# Substitutions in a minibinder directed at a Haliotis cofilin-like protein

Target, a cofilin-like protein from Haliotis: MASGITLDEEALDFIAKDTKGHVYKYVIFKINDKKTKICLDQIRLISDLGADCKTVEADKEEFKRLGEIVPKDNMRYIMYTYVDQTNNYQRSLIRWLGPDAKVNIRMVYASSENVIRNRLGGKLTKLMLEDEFQYPQDIFQAEDPQKKLSN

Starting minibinder, 63 residues: VPIPPEALRGLYMYLLGEYAWWRDDPALRRLHSPEGFAAWMAREARRFEEEQREELERRRRAA

The two are predicted to dock like this:
Amino acid sequence: MASGITLDEEALDFIAKDTKGHVYKYVIFKINDKKTKICLDQIRLISDLGADCKTVEADKEEFKRLGEIVPKDNMRYIMYTYVDQTNNYQRSLIRWLGPDAKVNIRMVYASSENVIRNRLGGKLTKLMLEDEFQYPQDIFQAEDPQKKLSN
Amino acid sequence: VPIPPEALRGLYMYLLGEYAWWRDDPALRRLHSPEGFAAWMAREARRFEEEQREELERRRRAA
Repeated sequence: MASGITLDEEALDFIAKDTKGHVYKYVIFKINDKKTKICLDQIRLISDLGADCKTVEADKEEFKRLGEIVPKDNMRYIMYTYVDQTNNYQRSLIRWLGPDAKVNIRMVYASSENVIRNRLGGKLTKLMLEDEFQYPQDIFQAEDPQKKLSN
Repeated sequence: VPIPPEALRGLYMYLLGEYAWWRDDPALRRLHSPEGFAAWMAREARRFEEEQREELERRRRAA
């Protein structure tokens, strides 16, 4: 059964702008207090990162910065553009599980994730991060045999 | 004090839904080991039990 929670108009607009261009370093979404809408929380533009931002080292710094703003007592959906091992941008959808988030809210986010995931389409690295917003080295830096041969 | 059956059913439906998502998504299966996913489910169940216990205790103090 669907949760009944829908994306609000602003969140829909931001998803539409980033489908192919990798405009945003991240887009953070939250479910509102009334549990009726997935809303935009915060964004960061790739254009605001400065020169030479397309490296794994710069990506790790931005990931650390993002970890300083995620809530410990709640959850978020995060569209994050990471830099892979060959210095190419890749899309990810992160479900953040704050260590103090109650199970009731965890259930709400779990049941609503398909609403946002179905709008993103395309190739999408999906993961859950819980307790610590730790850089997922083994996922973001996973080697692709085709990329190794064709770089 | 025992957990109400309705609350327990909610927990089972939640965990079963998460398992089905992981089971049916080849990318999630690749990125999250069976052992890691099982451990996560166990932690969620423990968190649920503790929250139910705290809620029942709050009701007793309020009565």

The site comprised a target helix bearing Val103, Arg106 and Met107, and neighbouring strands bearing Arg95, Lys126, Met128 and Glu130. The binder met it mainly through helices 1 and 3. All structures and binding effects described here were computed and await experimental confirmation. Each mutant was made from, and compared with, the parent, meaning the best binder up to that point.

## 1. Phe48His

Once Phe48His was introduced, the predicted interaction weakened sharply. Phe48, in helix 3, had packed against target Val103 and Met107, whereas the mutant could not be placed reliably. The smaller, more polar imidazole probably suited this hydrophobic patch poorly. The starting design remained the parent.

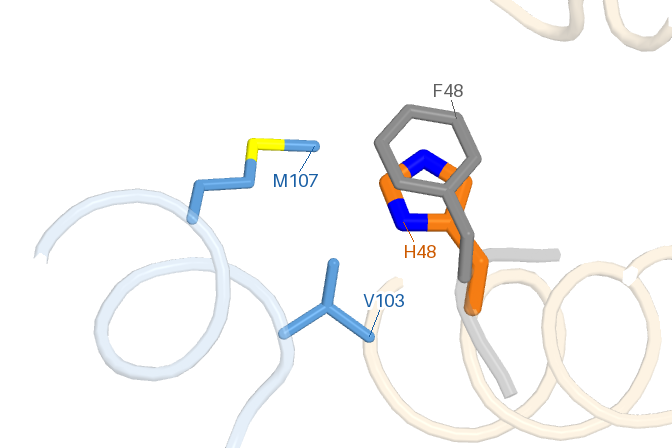
Phe48His, laid onto the parent's pose, beside target Val103 and Met107, with the old side chain gray, the new one orange and target residues blue. Only one of the repeated predictions is pictured each time, with dashes for its possible hydrogen bonds; the text goes by what most predictions agree on, which may be fewer bonds.

## 2. Glu44Lys

Under Glu44Lys, predicted binding was far worse. Glu44, in helix 3, had packed against target Arg106 and formed a salt bridge with it. No dependable pose emerged with lysine, presumably because the charge reversal turned attraction into repulsion.

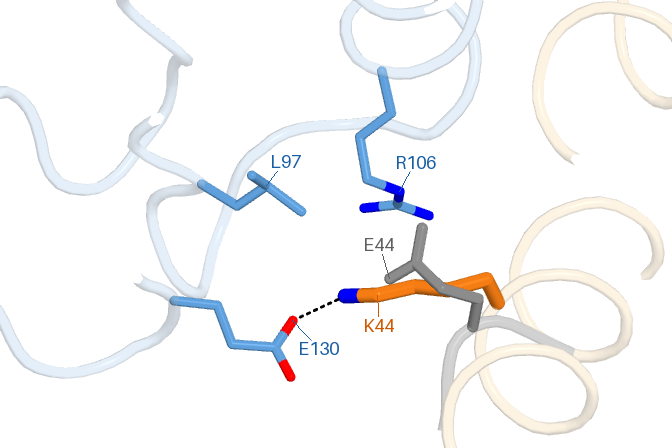
Glu44Lys with target Leu97, Arg106 and Glu130.

## 3. Leu28Gln

The modelled grip of the Leu28Gln mutant tightened. Leu28, in helix 2, had only grazed target Lys126. Glutamine packed against target Leu127 and hydrogen-bonded to the backbone of Met128, suggesting that this strand offered a polar partner that leucine could not use. Binder Trp21 also moved from target Glu113 onto Leu127 and Met128, and binder Ala27 gained a backbone hydrogen bond with target Pro145. This mutant became the parent.

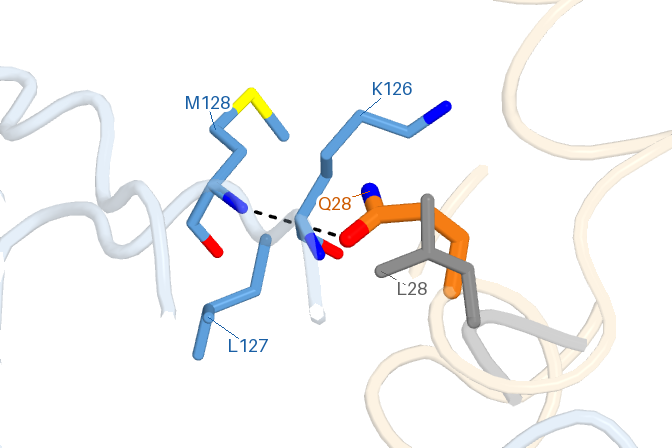
Leu28Gln with target Lys126, Leu127 and Met128, the old binder laid onto the new pose.

## 4. Gly10Ala

For Gly10Ala, predicted binding held roughly steady. Both glycine and alanine at this helix 1 position merely brushed target Met107. Alanine generally favors helices, but its methyl group added no real packing, and the substitution was not kept.

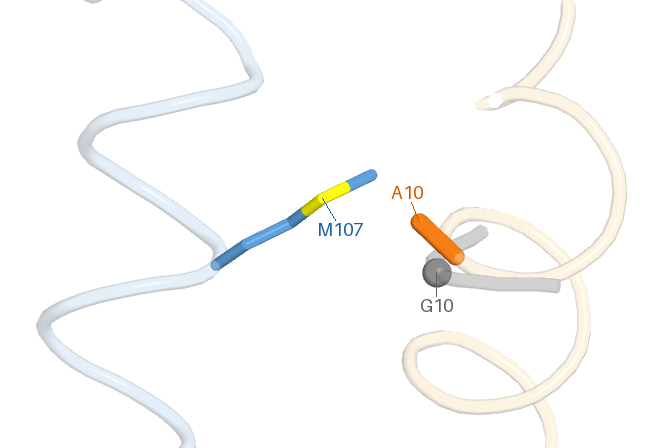
Gly10Ala beside target Met107.

## 5. Gln52Glu

Gln52Glu left predicted affinity about level with the parent's. Neither residue at this helix 3 position made lasting contact with the target, so the new charge apparently had no partner. Some packing lapsed elsewhere, including that of binder Leu11 on target Met107, at no evident cost. The parent was retained.

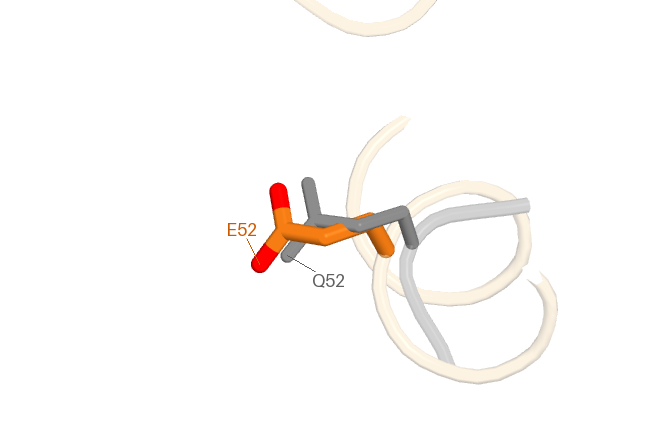
Gln52Glu, with no target residue near enough to be drawn.

## 6. Trp21Glu + His32Met + Glu44Met

Once Trp21Glu + His32Met + Glu44Met was introduced, the computed interaction weakened. Trp21, in helix 1, had lain against target Lys126, Leu127 and Met128; glutamate only skimmed Arg117. The loop residue His32 had packed on target Met128 and hydrogen-bonded to its backbone, while methionine found no stable contact. Met44 still packed on target Arg106 but could not form the salt bridge. The pose also shifted, and the decline could not be assigned to any one substitution.

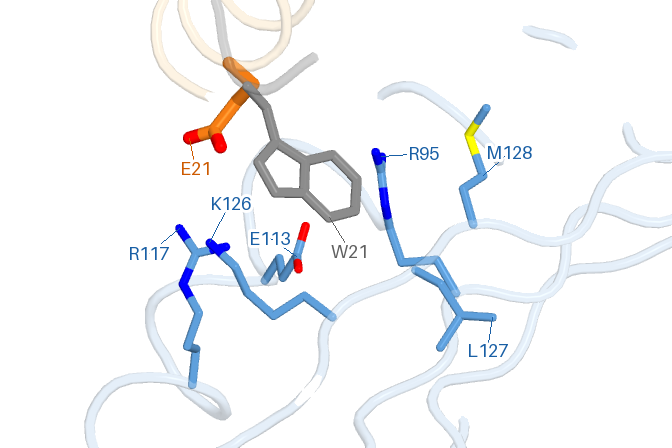
Trp21Glu with target Arg95, Glu113, Arg117, Lys126, Leu127 and Met128.

## 7. Pro26Leu + Phe48Met + Glu51Phe

Under Pro26Leu + Phe48Met + Glu51Phe, modelled binding was much worse, and the binder's position became uncertain. Pro26, in helix 2, had rested on target Gln146, Lys147 and Lys148. In helix 3, Phe48 had covered target Val103 and Met107, and Glu51 had packed on Lys102 and Val103 while hydrogen-bonding to the Val103 backbone, which a phenyl side chain cannot do. Any of these changes could have contributed.

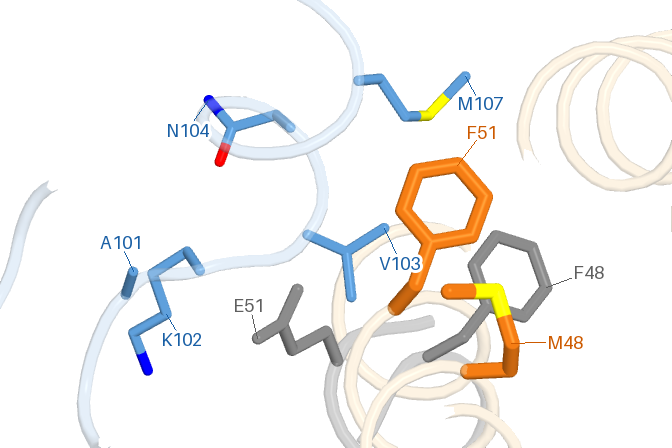
Glu51Phe and Phe48Met with target Ala101, Lys102, Val103, Asn104 and Met107.

## 8. Glu18Val + Glu44Gln + Phe48Ala

The predicted grip of the Glu18Val + Glu44Gln + Phe48Ala mutant loosened greatly, and no credible pose was found. The substitutions removed the charges that had paired Glu18, in helix 1, with target Arg95 and Glu44 with target Arg106, along with the ring covering target Val103 and Met107. The electrostatic and hydrophobic losses could not be separated.

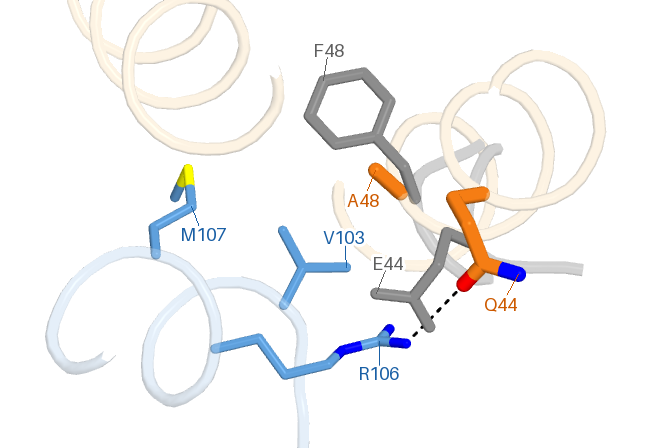
Phe48Ala and Glu44Gln with target Val103, Arg106 and Met107.

## 9. Leu11Asp

For Leu11Asp, predicted binding was far lower. Leu11, in helix 1, had packed against target Met107; the mutant had no well-defined placement. Because that contact had lapsed harmlessly in mutant 5, the likelier cause was aspartate itself, which may have brought charge into a nonpolar environment or destabilized the helix.

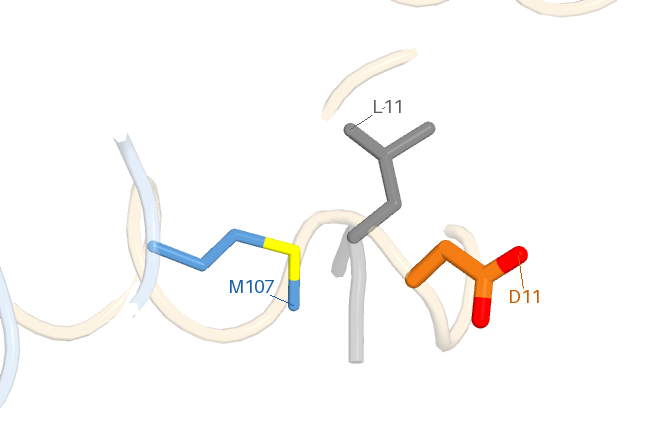
Leu11Asp beside target Met107.

## 10. Trp21Arg

Trp21Arg essentially retained the parent's computed affinity. Arginine gave up tryptophan's packing on target Lys126, Leu127 and Met128, but formed a salt bridge with Glu113 and a hydrogen bond to the Ala110 backbone. It also lay near the like charges of target Arg95 and Arg117, so gains and losses may have cancelled. The large aromatic ring appeared dispensable, although the parent was kept.

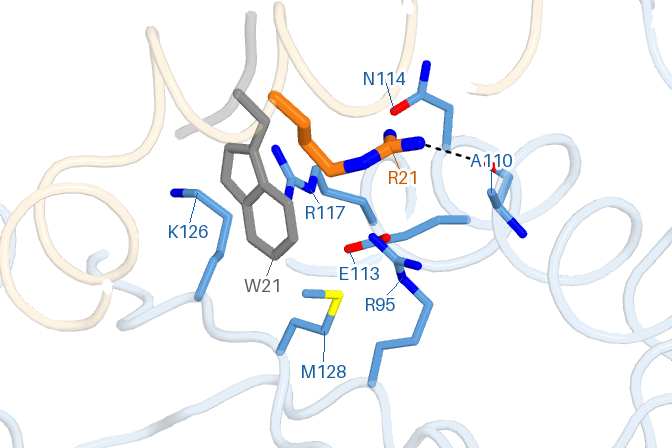
Trp21Arg with target Arg95, Ala110, Glu113, Arg117, Lys126 and Met128.

## 11. Asp25Tyr + His32Asp + Arg47Ile

Once Asp25Tyr + His32Asp + Arg47Ile was introduced, the modelled interaction weakened. Loop position 25 touched the target only lightly with either side chain, and Asp32 lost histidine's contacts with target Met128. Arg47, in helix 3, had hydrogen-bonded to the target Pro99 backbone and packed on Val103 and Arg106. Isoleucine removed the like-charge pairing with Arg106 but kept only the Val103 contact. Lost hydrogen bonds may have mattered, although the combined changes and a shifted pose prevented attribution.

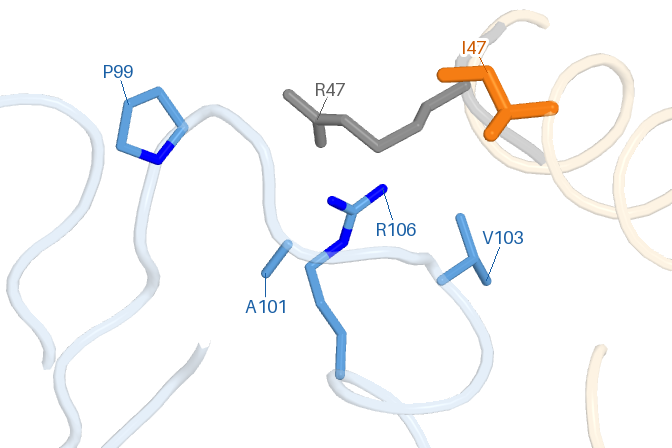
Arg47Ile with target Pro99, Ala101, Val103 and Arg106.

## 12. Trp21Asp + Asp25Asn + Arg47Gln

Under Trp21Asp + Asp25Asn + Arg47Gln, predicted binding was better. Asn25 hydrogen-bonded to target Gln146 and the Lys126 backbone, where aspartate had made only glancing contact. Gln47 still packed on target Val103, traded the backbone hydrogen bond at Pro99 for one at Ala101, and hydrogen-bonded to Arg106 instead of presenting a like charge. Asp21 lost tryptophan's packing and sat near the similarly charged target Glu113. The new hydrogen bonds plausibly outweighed these drawbacks, but no substitution was tested alone here. All three passed into the new parent.

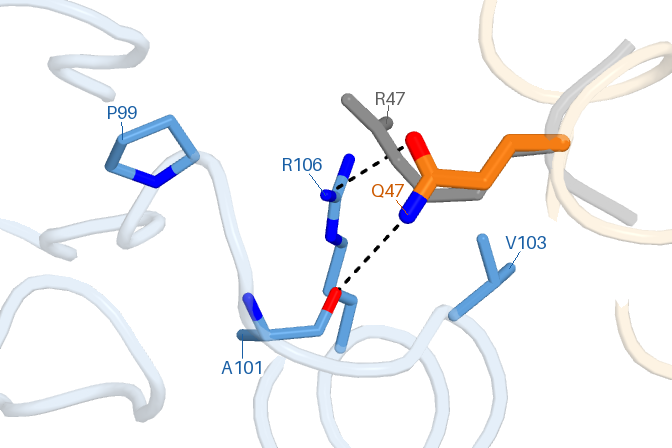
Arg47Gln with target Pro99, Ala101, Val103 and Arg106.

## 13. Asn25Thr

The computed grip of the Asn25Thr mutant loosened. Threonine packed against target Lys126 but lost asparagine's hydrogen bonds to the Lys126 backbone and Gln146, perhaps because its shorter, branched side chain could not reach. New salt bridges from binder Asp21 to target Arg95 and Lys126 did not compensate.

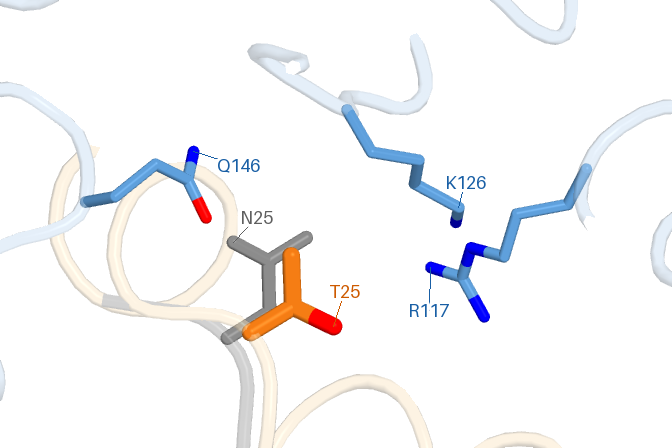
Asn25Thr with target Arg117, Lys126 and Gln146.

## 14. Phe48Glu

For Phe48Glu, expected binding was much lower, and no trustworthy complex was obtained. A carboxylate replaced the ring that had packed on target Val103 and Met107. As with histidine, the result suggested that this patch needed nonpolar cover.

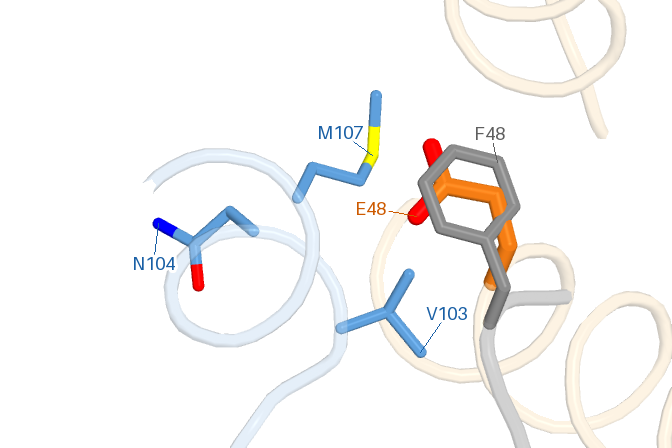
Phe48Glu with target Val103, Asn104 and Met107.

## 15. Gly10Ala + Tyr14Trp + Phe48Val

Gly10Ala + Tyr14Trp + Phe48Val greatly diminished predicted affinity. Ala10 again hardly met target Met107. In helix 1, Trp14 kept tyrosine's packing on target Arg106 and Met107 but lost Ala110. Val48 reached target Val103 but not Met107, and the neighbouring binder Gln47 lost its contacts with target Ala101 and Val103. Since Gly10Ala alone had made little difference, suspicion fell on the bulkier residue 14, the smaller residue 48, or both.

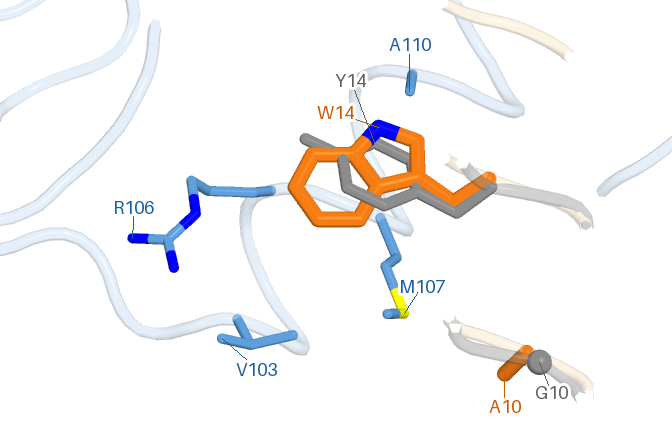
Tyr14Trp and Gly10Ala with target Val103, Arg106, Met107 and Ala110.

## 16. Glu44Asp

Once Glu44Asp was introduced, the predicted interaction weakened. Aspartate preserved the salt bridge with target Arg106 but, being one methylene shorter, no longer packed against it. Charge alone thus seemed insufficient, with glutamate's reach and greater helix propensity possibly also contributing.

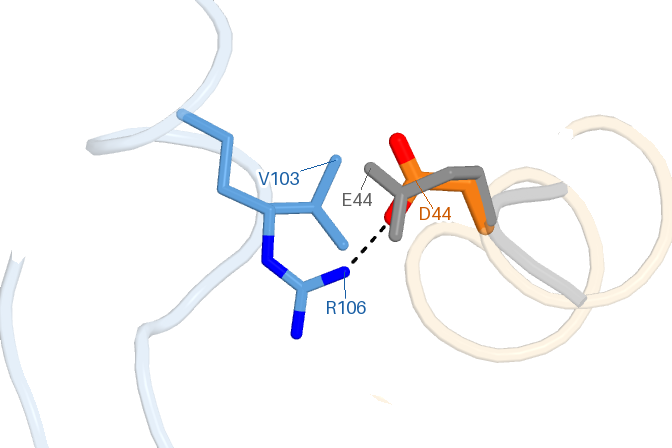
Glu44Asp with target Val103 and Arg106.

## 17. His32Met

Under His32Met, modelled binding was better. In this parent, His32 had only fleeting contact with target Met128 and Glu130. Methionine packed on Met128, probably helped by its flexible, nonpolar side chain, and binder Leu11 regained contact with target Met107. The same substitution had found no partner in the shifted pose of mutant 6, so its benefit appeared to depend on context. This mutant became the parent.

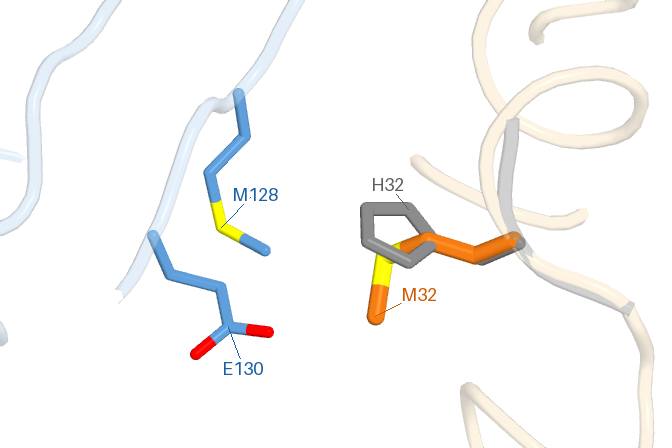
His32Met with target Met128 and Glu130.

## 18. Asn25Asp

The predicted grip of the Asn25Asp mutant loosened sharply. Restoring aspartate exchanged the hydrogen bond to the target Lys126 backbone for a salt bridge with that lysine, and binder Met32 and Leu11 lost their packing on target Met128 and Met107. Asparagine's amide can donate a hydrogen bond, which a carboxylate cannot, and this may explain the preference. The reversion supported a contribution from Asn25 in mutant 12.

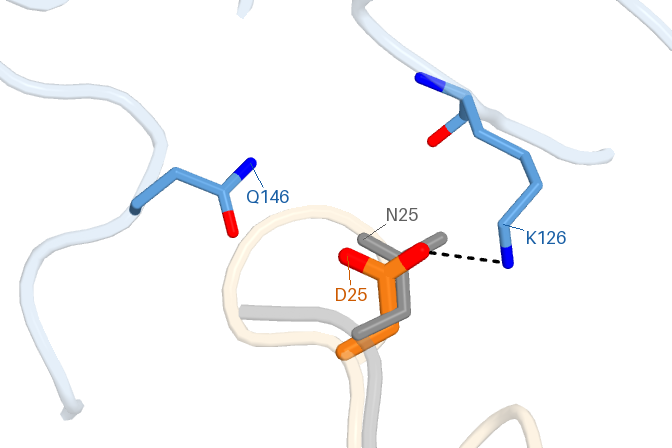
Asn25Asp with target Lys126 and Gln146.

## 19. Arg29Tyr

For Arg29Tyr, computed binding was lower. Arg29, in helix 2, had packed on target Leu149; tyrosine instead hydrogen-bonded to Arg95 and packed on Met128. These new contacts did not themselves explain the decline, but binder Asn25 lost its hydrogen bond to the target Lys126 backbone, suggesting a costly rearrangement nearby. The parent was retained.

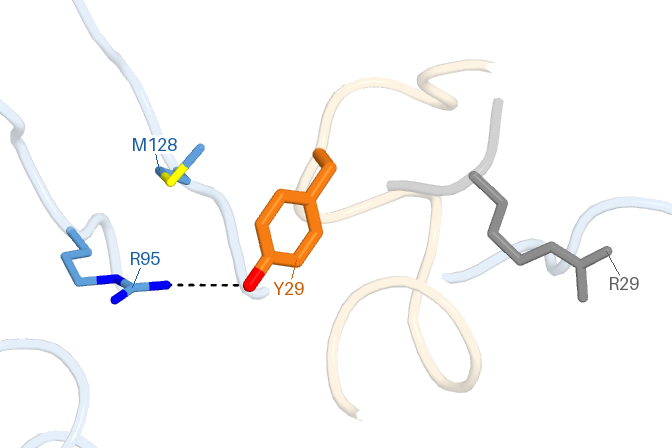
Arg29Tyr with target Arg95 and Met128, the old binder laid onto the new pose.

## Final design and interface preferences

The best design was mutant 17, carrying Trp21Asp + Asp25Asn + Leu28Gln + His32Met + Arg47Gln. It was predicted to bind far better than the starting design, with a confidently modelled interface.

Final sequence: VPIPPEALRGLYMYLLGEYADWRDNPAQRRLMSPEGFAAWMAREARQFEEEQREELERRRRAA

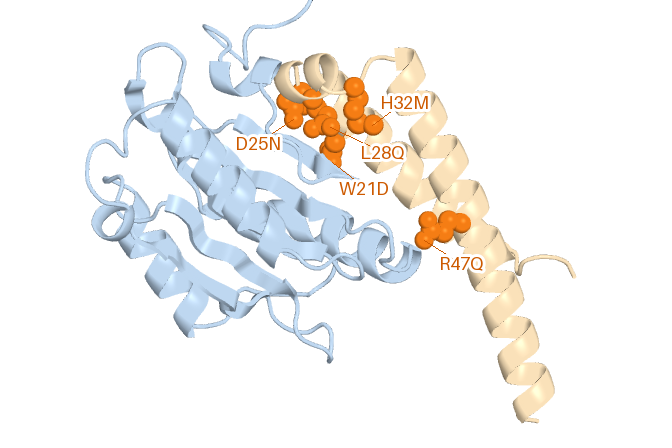
The final complex, with the target pale blue, the binder pale orange and side chains that differ from the start shown as orange spheres.

On the target helix, the predictions favored a large nonpolar ring at binder position 48, covering Val103 and Met107, with Leu11 and Tyr14 alongside. Target Arg106 was best served by Glu44, which supplied both charge and packing, and was also hydrogen-bonded by the neutral Gln47. Along the target strand, the predictions favored amides at binder positions 25 and 28, bonded to the backbone of Lys126 and Met128, and methionine at position 32, packed against Met128.

Binder Glu18, Arg43 and Glu51 engaged target Arg95, Glu130 and Val103, respectively, while binder Trp40 lay against target Leu97 and Met128, and helix 2 met the target's C-terminal tail. None of these binder side chains at positions 18, 40, 43 and 51 was tested alone. Binder positions 10, 21 and 52 tolerated the single substitutions tried.

The predictions disfavored polar or charged residues at binder position 48, aspartate at 11, a reversed charge or shortened acid at 44, threonine or aspartate at 25, and tyrosine at 29. A new salt bridge was no guarantee of improvement; the models generally favored preserving hydrophobic cover while adding hydrogen bonds to the target backbone.